User: I have a target and a starting nanobody, and I want to learn what makes a binder better here. What is the target?
Target, a DUF1877 domain-containing protein from Intrasporangiaceae: MGMTVVARELDSEQLASLLADPSIANDLILDEDEDEDEDEDGSDGWLDLDKAWHGVHFLLTGAAWGTDNPLGGAVLGGREVGEDDGYGPPRLLEPDLVREVAEALGVVTDAELRARFDPEEMQRLDIYPQIWEESDILDEYLLPNVQQLRAFYVRAAAHDAAVLIVVQ
Starting nanobody: QVQLQESGGGLVQAGGSLRLSCAASGILISFVNAAWYRQTPGKQRERIAIITDDGRTGYVDSVKGRFTISRDDAKNTMYLQMNSLIPEDTAVYYCNLLRITLSGGTHFWGRGTQVTVSS

Structure prediction before any mutation:
Amino acid sequence: MGMTVVARELDSEQLASLLADPSIANDLILDEDEDEDEDEDGSDGWLDLDKAWHGVHFLLTGAAWGTDNPLGGAVLGGREVGEDDGYGPPRLLEPDLVREVAEALGVVTDAELRARFDPEEMQRLDIYPQIWEESDILDEYLLPNVQQLRAFYVRAAAHDAAVLIVVQ
Amino acid sequence: QVQLQESGGGLVQAGGSLRLSCAASGILISFVNAAWYRQTPGKQRERIAIITDDGRTGYVDSVKGRFTISRDDAKNTMYLQMNSLIPEDTAVYYCNLLRITLSGGTHFWGRGTQVTVSS
Repeated sequence: MGMTVVARELDSEQLASLLADPSIANDLILDEDEDEDEDEDGSDGWLDLDKAWHGVHFLLTGAAWGTDNPLGGAVLGGREVGEDDGYGPPRLLEPDLVREVAEALGVVTDAELRARFDPEEMQRLDIYPQIWEESDILDEYLLPNVQQLRAFYVRAAAHDAAVLIVVQ
Repeated sequence: QVQLQESGGGLVQAGGSLRLSCAASGILISFVNAAWYRQTPGKQRERIAIITDDGRTGYVDSVKGRFTISRDDAKNTMYLQMNSLIPEDTAVYYCNLLRITLSGGTHFWGRGTQVTVSS
């Protein structure tokens, strides 16, 4: 058992449906469009941060929580929608915020991220799932997930999409 | 509504063993990080052992090899097996659960149980 975070782009029709009836948020995450070409061409419209989400947030912001700038919005931003299934309700970023996040992710450097990596501080701040002392975790797990996050938001912004974030 | 009840503390001679239990209600222990803390008078509480919601464990150096944290999800109970006890282990031991959501973390604390190790 554990907290895995996934995110999905929402087009304008999906966003409108969600705003009209927030209870469909989990259905939108589970809505596997059977257009297999999209799945075969990669993770377009979907992002799976696995259990890296909290570590990624810490690398982007230097803090355990908080969304004062667009980087803080990438994982923990948006507003709550729908029902809480035990790990908190889904979160929605509307297209304007998605673009702001994408722009901020585009200028953050690997050097800045490496400078923020601090396993002792991450353990002290209870950064989930508290695996940060494992060897090679930064280069083999955290940084690749930041790269995936950046690519996801760049695509979402290019599509003028909203983003729905859910804990599974 | 969350309630944590520690048990198993007491007085023990150096070299002895104790097993602490923390029974939880109002929250499922399998959905949270669980930890044992200890505190001596005049000092801040120290986290000494943790078991994550996916079952990984961690320990501070002073207890590694002597203490083992575990849980029984069916009984909704966390344990701390303490072996080779030394007088420096004398403290109040607290059960702690940390529920993390995308909105933040919430700590739930037990009332504590005294462990006294005599030479």

Model: It's a bacterial protein from a family named for a domain of unknown function. Every verdict I give on binding is a model's prediction, and the structures are computed too; nothing here has been measured. Whether any of these designs really binds is unknown.

User: What does the site look like?

Model: It mixes greasy and charged surface. W53, W65, L76, I165 and V167 offer hydrophobic area, Y87 and Y128 add aromatic rings, and P129 and Q130 sit beside Y128. E80, D84 and D126 are acidic, while K51 and R91 are basic. Residues are numbered straight along each chain. The starting nanobody, our first reference, has no reliably modelled placement on this site, so its contacts can't be read yet.

User: Take F31L/L102E, with F31 in CDR1 and L102 in CDR3. Neither old residue has a dependable contact. Would the binder be predicted to bind better or worse after both mutations?

Model: Worse, by prediction, so the reference stays. The mutant can't be placed reliably either. E102 swaps a greasy side chain for a charged one, which may suit a partly hydrophobic site poorly, but the two mutations can't be separated.

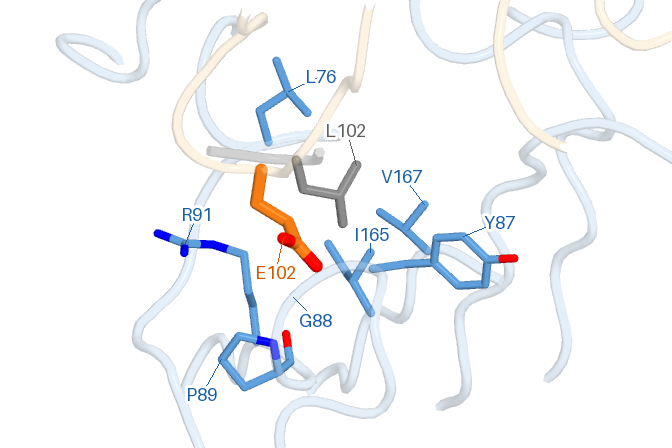
Close-up of L102E, with the old side chain in gray, the new one in orange and target residues L76, Y87, G88, P89, R91, I165 and V167 in blue. Only one of the repeated predictions is pictured each time, with dashes for its possible hydrogen bonds; the text counts only contacts that most of the models share.

User: Next, N33L in CDR1 with D53L in CDR2. The old residues again have no readable contacts. Is this mutant worth synthesizing if my goal is tighter predicted binding?

Model: Probably not; predicted binding is about the same, and the reference stays. L33 now packs against the target's Q130, and L53 against M3 and Y128. Those contacts bring no predicted gain, perhaps because leucine adds grease but gives up polar groups.

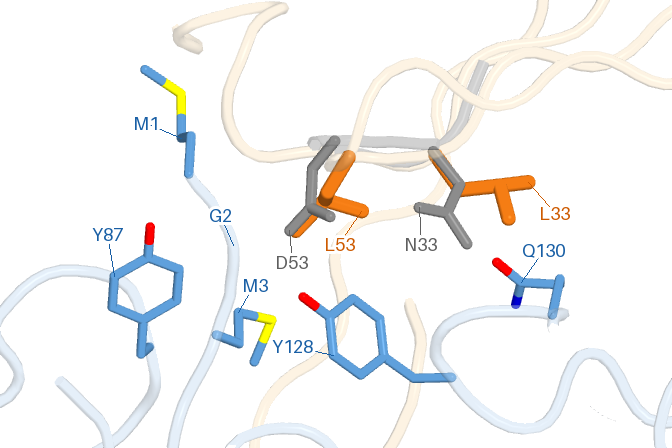
Close-up of D53L and N33L with target residues M1, G2, M3, Y87, Y128 and Q130.

User: What about I50M in CDR2 plus R99P in CDR3? The reference still shows no trustworthy contacts at either position. Is it an improvement over the reference?

Model: No, it's a predicted step backward, and it isn't carried forward. The new residues have no dependable contacts, so the model doesn't explain the drop. R99P does remove a positive charge from CDR3, which may matter beside an acidic patch.

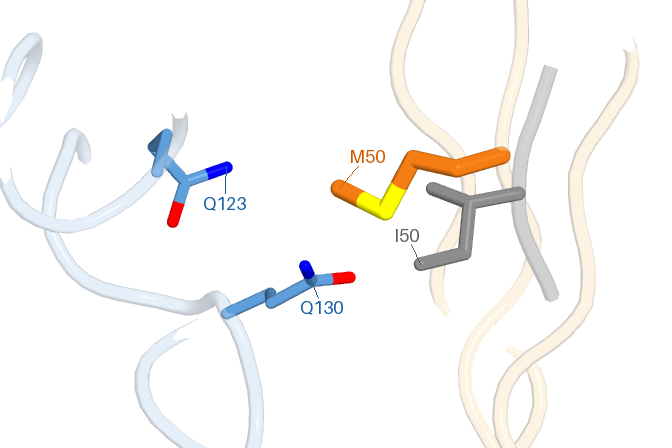
Close-up of I50M with target residues Q123 and Q130.

User: D53G/D54G strips two neighboring acids from CDR2. Their old contacts can't be read. Tighter or looser predicted binding?

Model: Looser, the prediction says, so both aspartates stay. No reliable placement emerges for the glycines. Losing two negative charges and gaining backbone flexibility could both hurt, but this mutant can't say which aspartate matters.

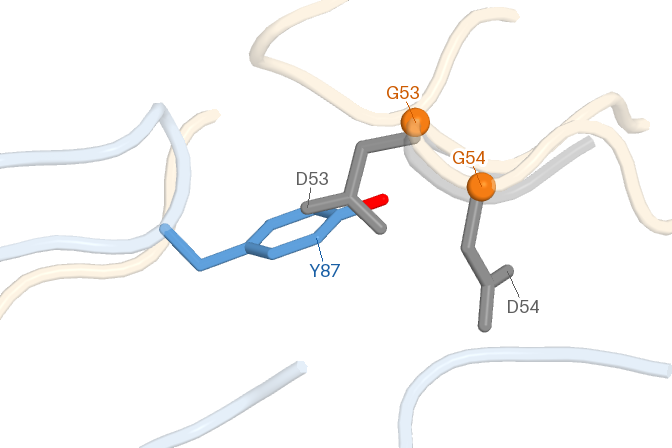
Close-up of D53G and D54G, the old binder laid onto the new pose, with target residue Y87.

User: Give me a call on F31W/I50Y: keep, cut, or indifferent? It puts larger aromatics in CDR1 and CDR2, where the old residues have no settled contacts.

Model: Indifferent; predicted binding is flat, and the reference is unchanged. W31 only grazes Y87, and Y50 only brushes Q123 and Q130. Extra aromatic bulk seems to buy little when it makes such slight contact.

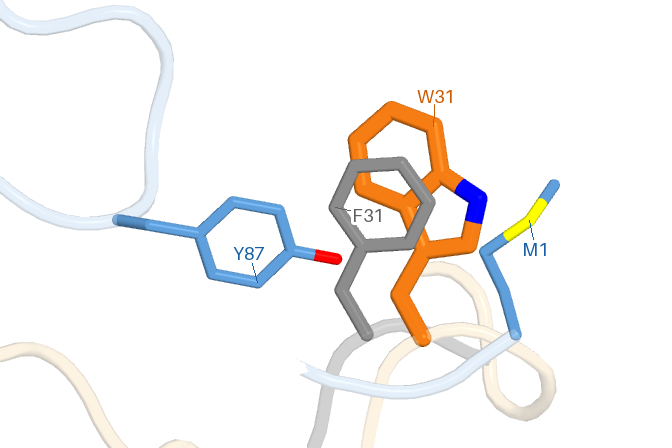
Close-up of F31W with target residues M1 and Y87.

User: Now a single mutation, D54E in CDR2, again with no readable contact beforehand. Better or worse?

Model: Neither; it should be similar, so D54 remains. E54 has no dependable contact either. The mutation keeps the negative charge and only lengthens the side chain, which fits a flat prediction.

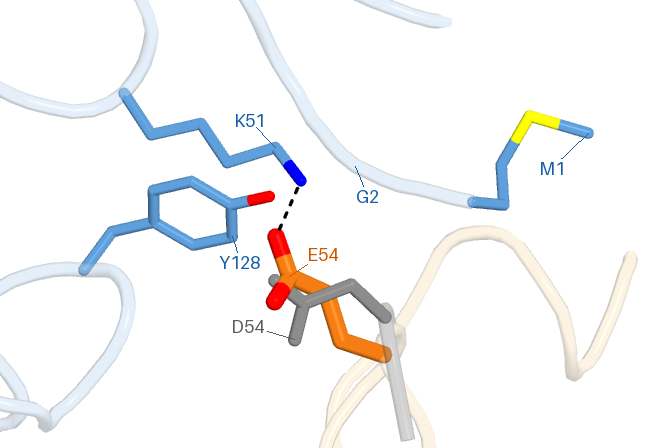
Close-up of D54E with target residues M1, G2, K51 and Y128.

User: S103E/G104P changes two neighbors in CDR3, neither with a reliable contact in the reference. Worth synthesizing if I want tighter predicted binding?

Model: No, it is predicted to bind worse, and the reference holds. The mutant still lacks a trustworthy placement. A new negative charge and a stiff proline arrive together, so neither can be blamed alone, and the contacts give no explanation.

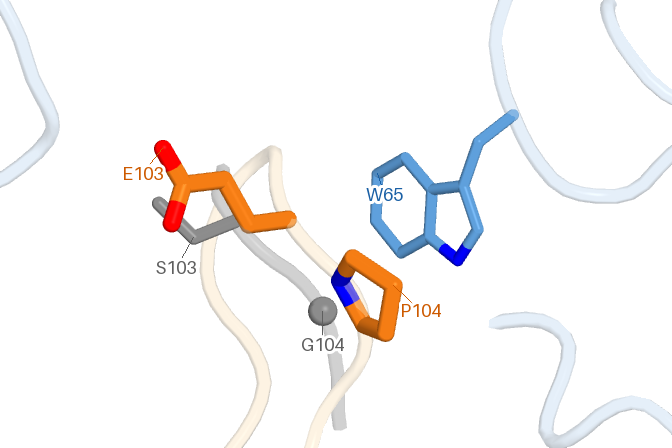
Close-up of S103E and G104P, the old binder laid onto the new pose, with target residue W65.

User: And N33D/R99P, in CDR1 and CDR3? The old contacts are still unresolved. Is it an improvement over the reference?

Model: No, it's a predicted step backward and is dropped. Nothing reliable can be read at D33 or P99. Both mutations shift the binder's charge toward negative, which may be unhelpful near the target's acids. R99P has now appeared in two losing pairs, which is suggestive but not proof.

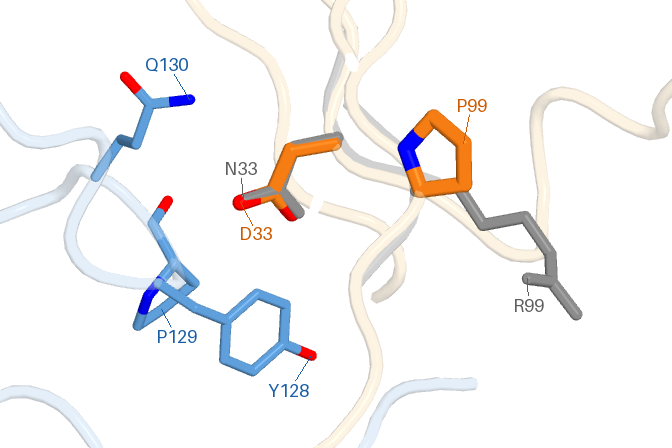
Close-up of N33D and R99P, the old binder laid onto the new pose, with target residues Y128, P129 and Q130.

User: G105P is a lone CDR3 mutation. G105 has no readable contact. Tighter or looser?

Model: Tighter, by prediction, so G105P becomes part of the new reference. P105 packs against the target's W65, and the binder now has a pose clear enough to read. Since this is the only mutation, the predicted gain belongs to it. Proline likely helps by giving the tryptophan a hydrophobic partner where glycine had no side chain.

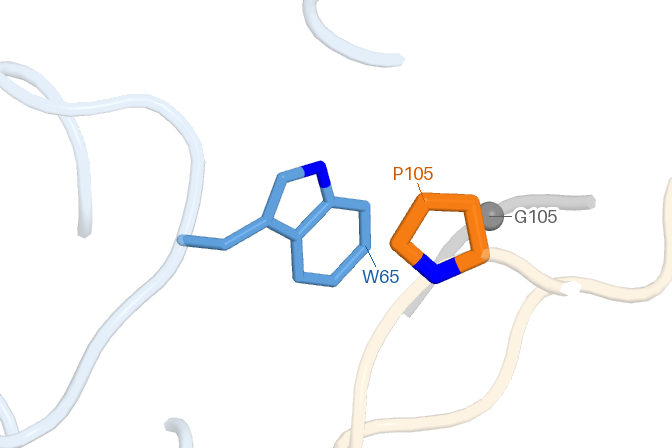
Close-up of G105P with target residue W65.

User: On that reference, consider T52I in CDR2 with T101R in CDR3. T52 has no steady target contact, while T101 packs on Y87 and G88. Keep, cut, or indifferent?

Model: Keep; binding is predicted to improve, and both mutations carry forward. I52 packs on P129. R101 keeps the Y87 and G88 contacts, adds a salt bridge with D84 and hydrogen-bonds to the backbone of G86. There are costs: R99 loses its own salt bridge with D84, S103 loses hydrogen bonds to E80 and R91, and R56 now sits near the like-charged K51. A positive charge at 101 plausibly suits D84, though the pair shares the credit.

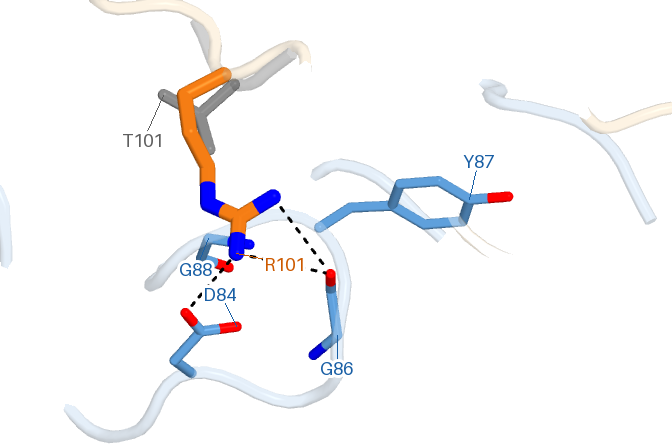
Close-up of T101R with target residues D84, G86, Y87 and G88.

User: R56H/G58I stays in CDR2. R56 packs on P129 and I131 but sits near K51, also positive; G58 has no steady contact. Would the binder be expected to bind better or worse?

Model: Better, the model predicts, and both join the reference. H56 hydrogen-bonds to the backbone of P129 and still packs on that residue. I58 packs on Q130, and I52 now reaches Y128 as well. D53 loses a hydrogen bond to the backbone of M3. Easing the repulsion at K51 may contribute, but the two mutations aren't separated.

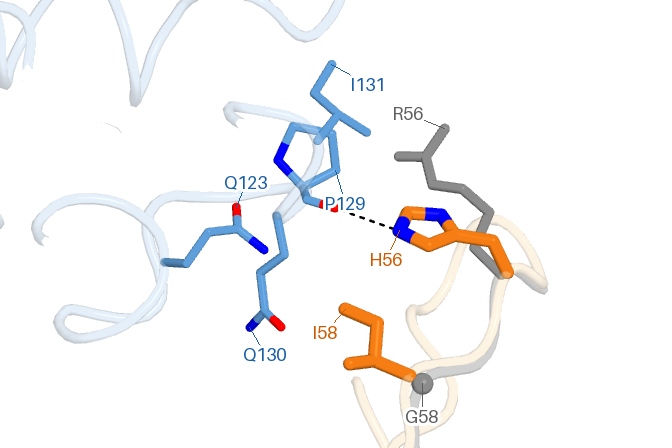
Close-up of R56H and G58I with target residues Q123, P129, Q130 and I131.

User: Now F31L/D53M. F31 packs on G86 and Y87. D53 packs on G2 and Y128 and hydrogen-bonds to Y87 and Y128. Is this mutant worth synthesizing?

Model: No, it is predicted to bind far worse, so F31 and D53 stay. L31 merely skims Y87. M53 packs on G2, M3 and Y128, but the hydrogen bonds to both tyrosines are gone. Losing an aromatic ring and a polar, charged group together likely costs more than the added grease returns.

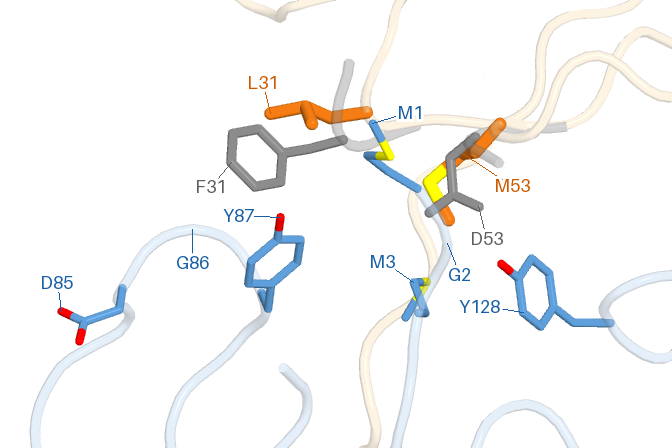
Close-up of D53M and F31L with target residues M1, G2, M3, D85, G86, Y87 and Y128.

User: T57I in CDR2 and H107D in CDR3 both replace residues with no steady target contact. Is that an improvement over the reference?

Model: Yes, a predicted improvement, and both are carried forward. Yet I57 and D107 don't steadily touch the target either. The contacts don't explain the gain, and the pair doesn't show which mutation supplies it.

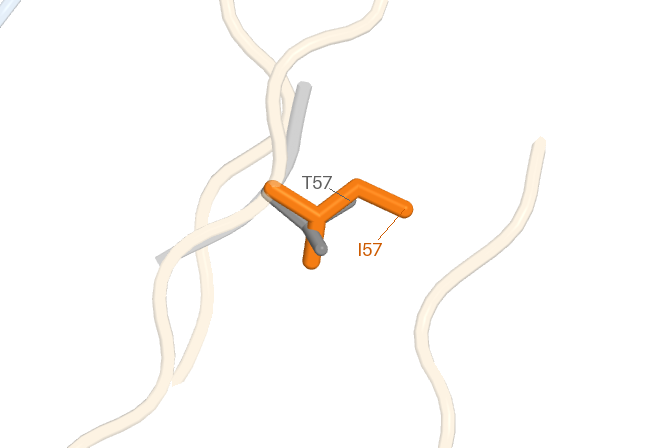
Close-up of T57I, with no target residue close enough to be drawn.

User: L28I in CDR1 comes with D54G in CDR2. L28 has no steady contact, but D54 forms a salt bridge with K51. Tighter or looser?

Model: Looser, by prediction, so the reference keeps L28 and D54. I28 still touches nothing steadily, and G54 leaves only faint contact with M1, G2 and K51. D53 shifts too: it packs on Y87 instead of Y128, and its backbone, rather than its side chain, hydrogen-bonds to Y128. The lost charge pairing with K51 is a likely contributor.

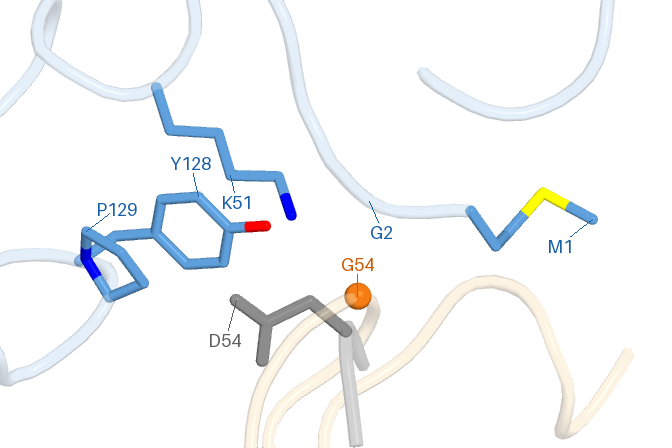
Close-up of D54G with target residues M1, G2, K51, Y128 and P129.

User: What if D54G is paired with G55E, putting the acid one position later? D54 has its K51 salt bridge; G55 has no steady contact. Keep, cut, or indifferent?

Model: Cut; binding is predicted to worsen, and the reference stands. Neither G54 nor E55 makes a steady contact. D53 picks up a salt bridge with K51 and packs on M1, but loses its hydrogen bond to Y87. An acid at 55 apparently doesn't stand in for one at 54.

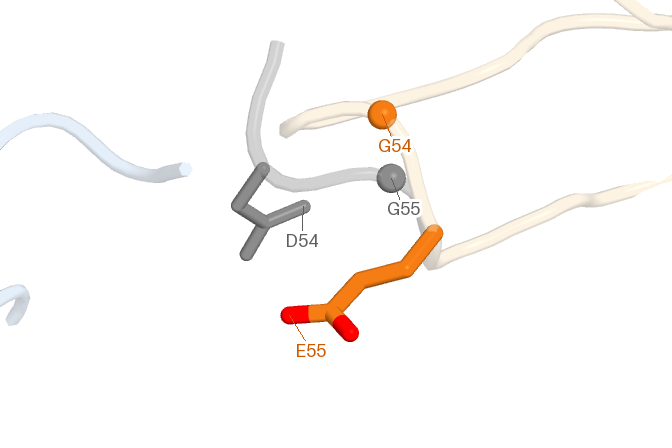
Close-up of D54G and G55E, the old binder laid onto the new pose, with no target residue close enough to be drawn.

User: And I29F in CDR1 with D54G? I29 has no steady contact, and D54 still pairs with K51. Better or worse?

Model: Worse, the prediction says, so neither is adopted. F29 finds no steady contact. G54 makes a backbone hydrogen bond to K51, but the salt bridge is gone. D53 stops packing on G2 and Y128, packs on Y87, and trades its side-chain hydrogen bond to Y128 for a backbone one. The new hydrogen bond probably doesn't make up for the lost charge pair.

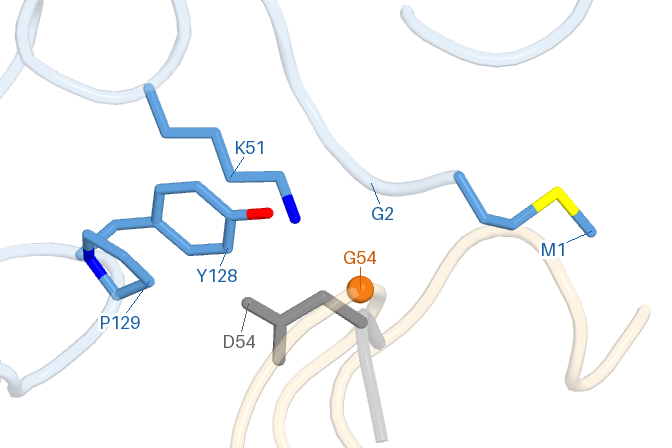
Close-up of D54G with target residues M1, G2, K51, Y128 and P129.

User: Consider N33K in CDR1 with L102E in CDR3. N33 lightly touches Y128 and Q130; L102 packs on W53, L76, R91 and V167. Worth synthesizing?

Model: No, it is predicted to bind far worse, and the reference is kept. The model no longer places the binder reliably, so no contacts can be read for K33 or E102. Putting a charge where leucine met a largely hydrophobic pocket is a likely cause, though N33K may share the blame.

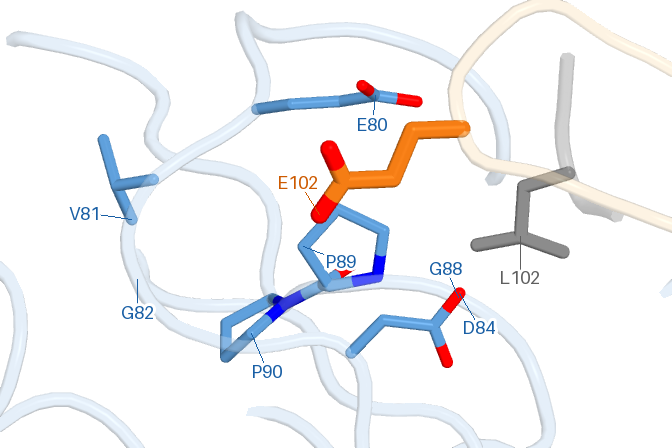
Close-up of L102E, the variant laid onto the earlier design's pose, with target residues E80, V81, G82, D84, G88, P89 and P90.

User: So which design comes out on top?

Model: The reference carrying G105P, T52I, T101R, R56H, G58I, T57I and H107D. It is predicted to bind far better than the starting nanobody, and its modelled interface is confident.
Best design: QVQLQESGGGLVQAGGSLRLSCAASGILISFVNAAWYRQTPGKQRERIAIIIDDGHIIYVDSVKGRFTISRDDAKNTMYLQMNSLIPEDTAVYYCNLLRIRLSGPTDFWGRGTQVTVSS

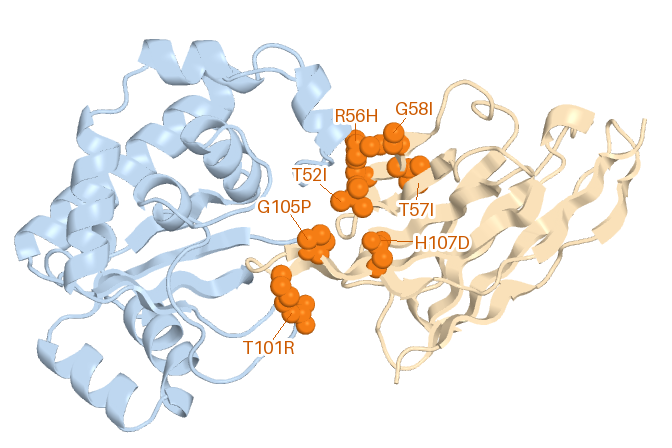
The whole complex, with the target in pale blue, the binder in pale orange and side chains that differ from the start as orange spheres.

User: What does this target want from a binder?

Model: The predictions favor a greasy CDR3 with one well-placed positive charge. L102 fills the pocket of W53, L76, R91 and V167, I100 packs on M3, W53 and W65, and P105 covers W65. R101 answers D84. Avoid an acid at 102: both pairs containing L102E are predicted to lose. R99P also loses in both its pairs, though neither isolates it.

CDR2 needs both grease and acid. I52 packs on Y128, P129 and Q130, D53 hydrogen-bonds to Y87 and Y128, and D54 pairs with K51. Keep an acid at 54: glycine there loses in every combination tried, while glutamate was level in the starting design, before contacts could be read. At 53, leucine was level in that same early setting, but methionine lost badly alongside F31L once the pose was clear. Near K51, avoid a positive charge at 56; histidine looks more suitable.

In CDR1, an aromatic at 31 suits Y87; leucine loses in both its pairs, while tryptophan was merely level in its own. In the framework, R47 forms a salt bridge with D126 and is worth preserving. Finally, T57I/H107D is a reminder that a predicted gain can come without any visible contact, so treat these lessons as leads to test.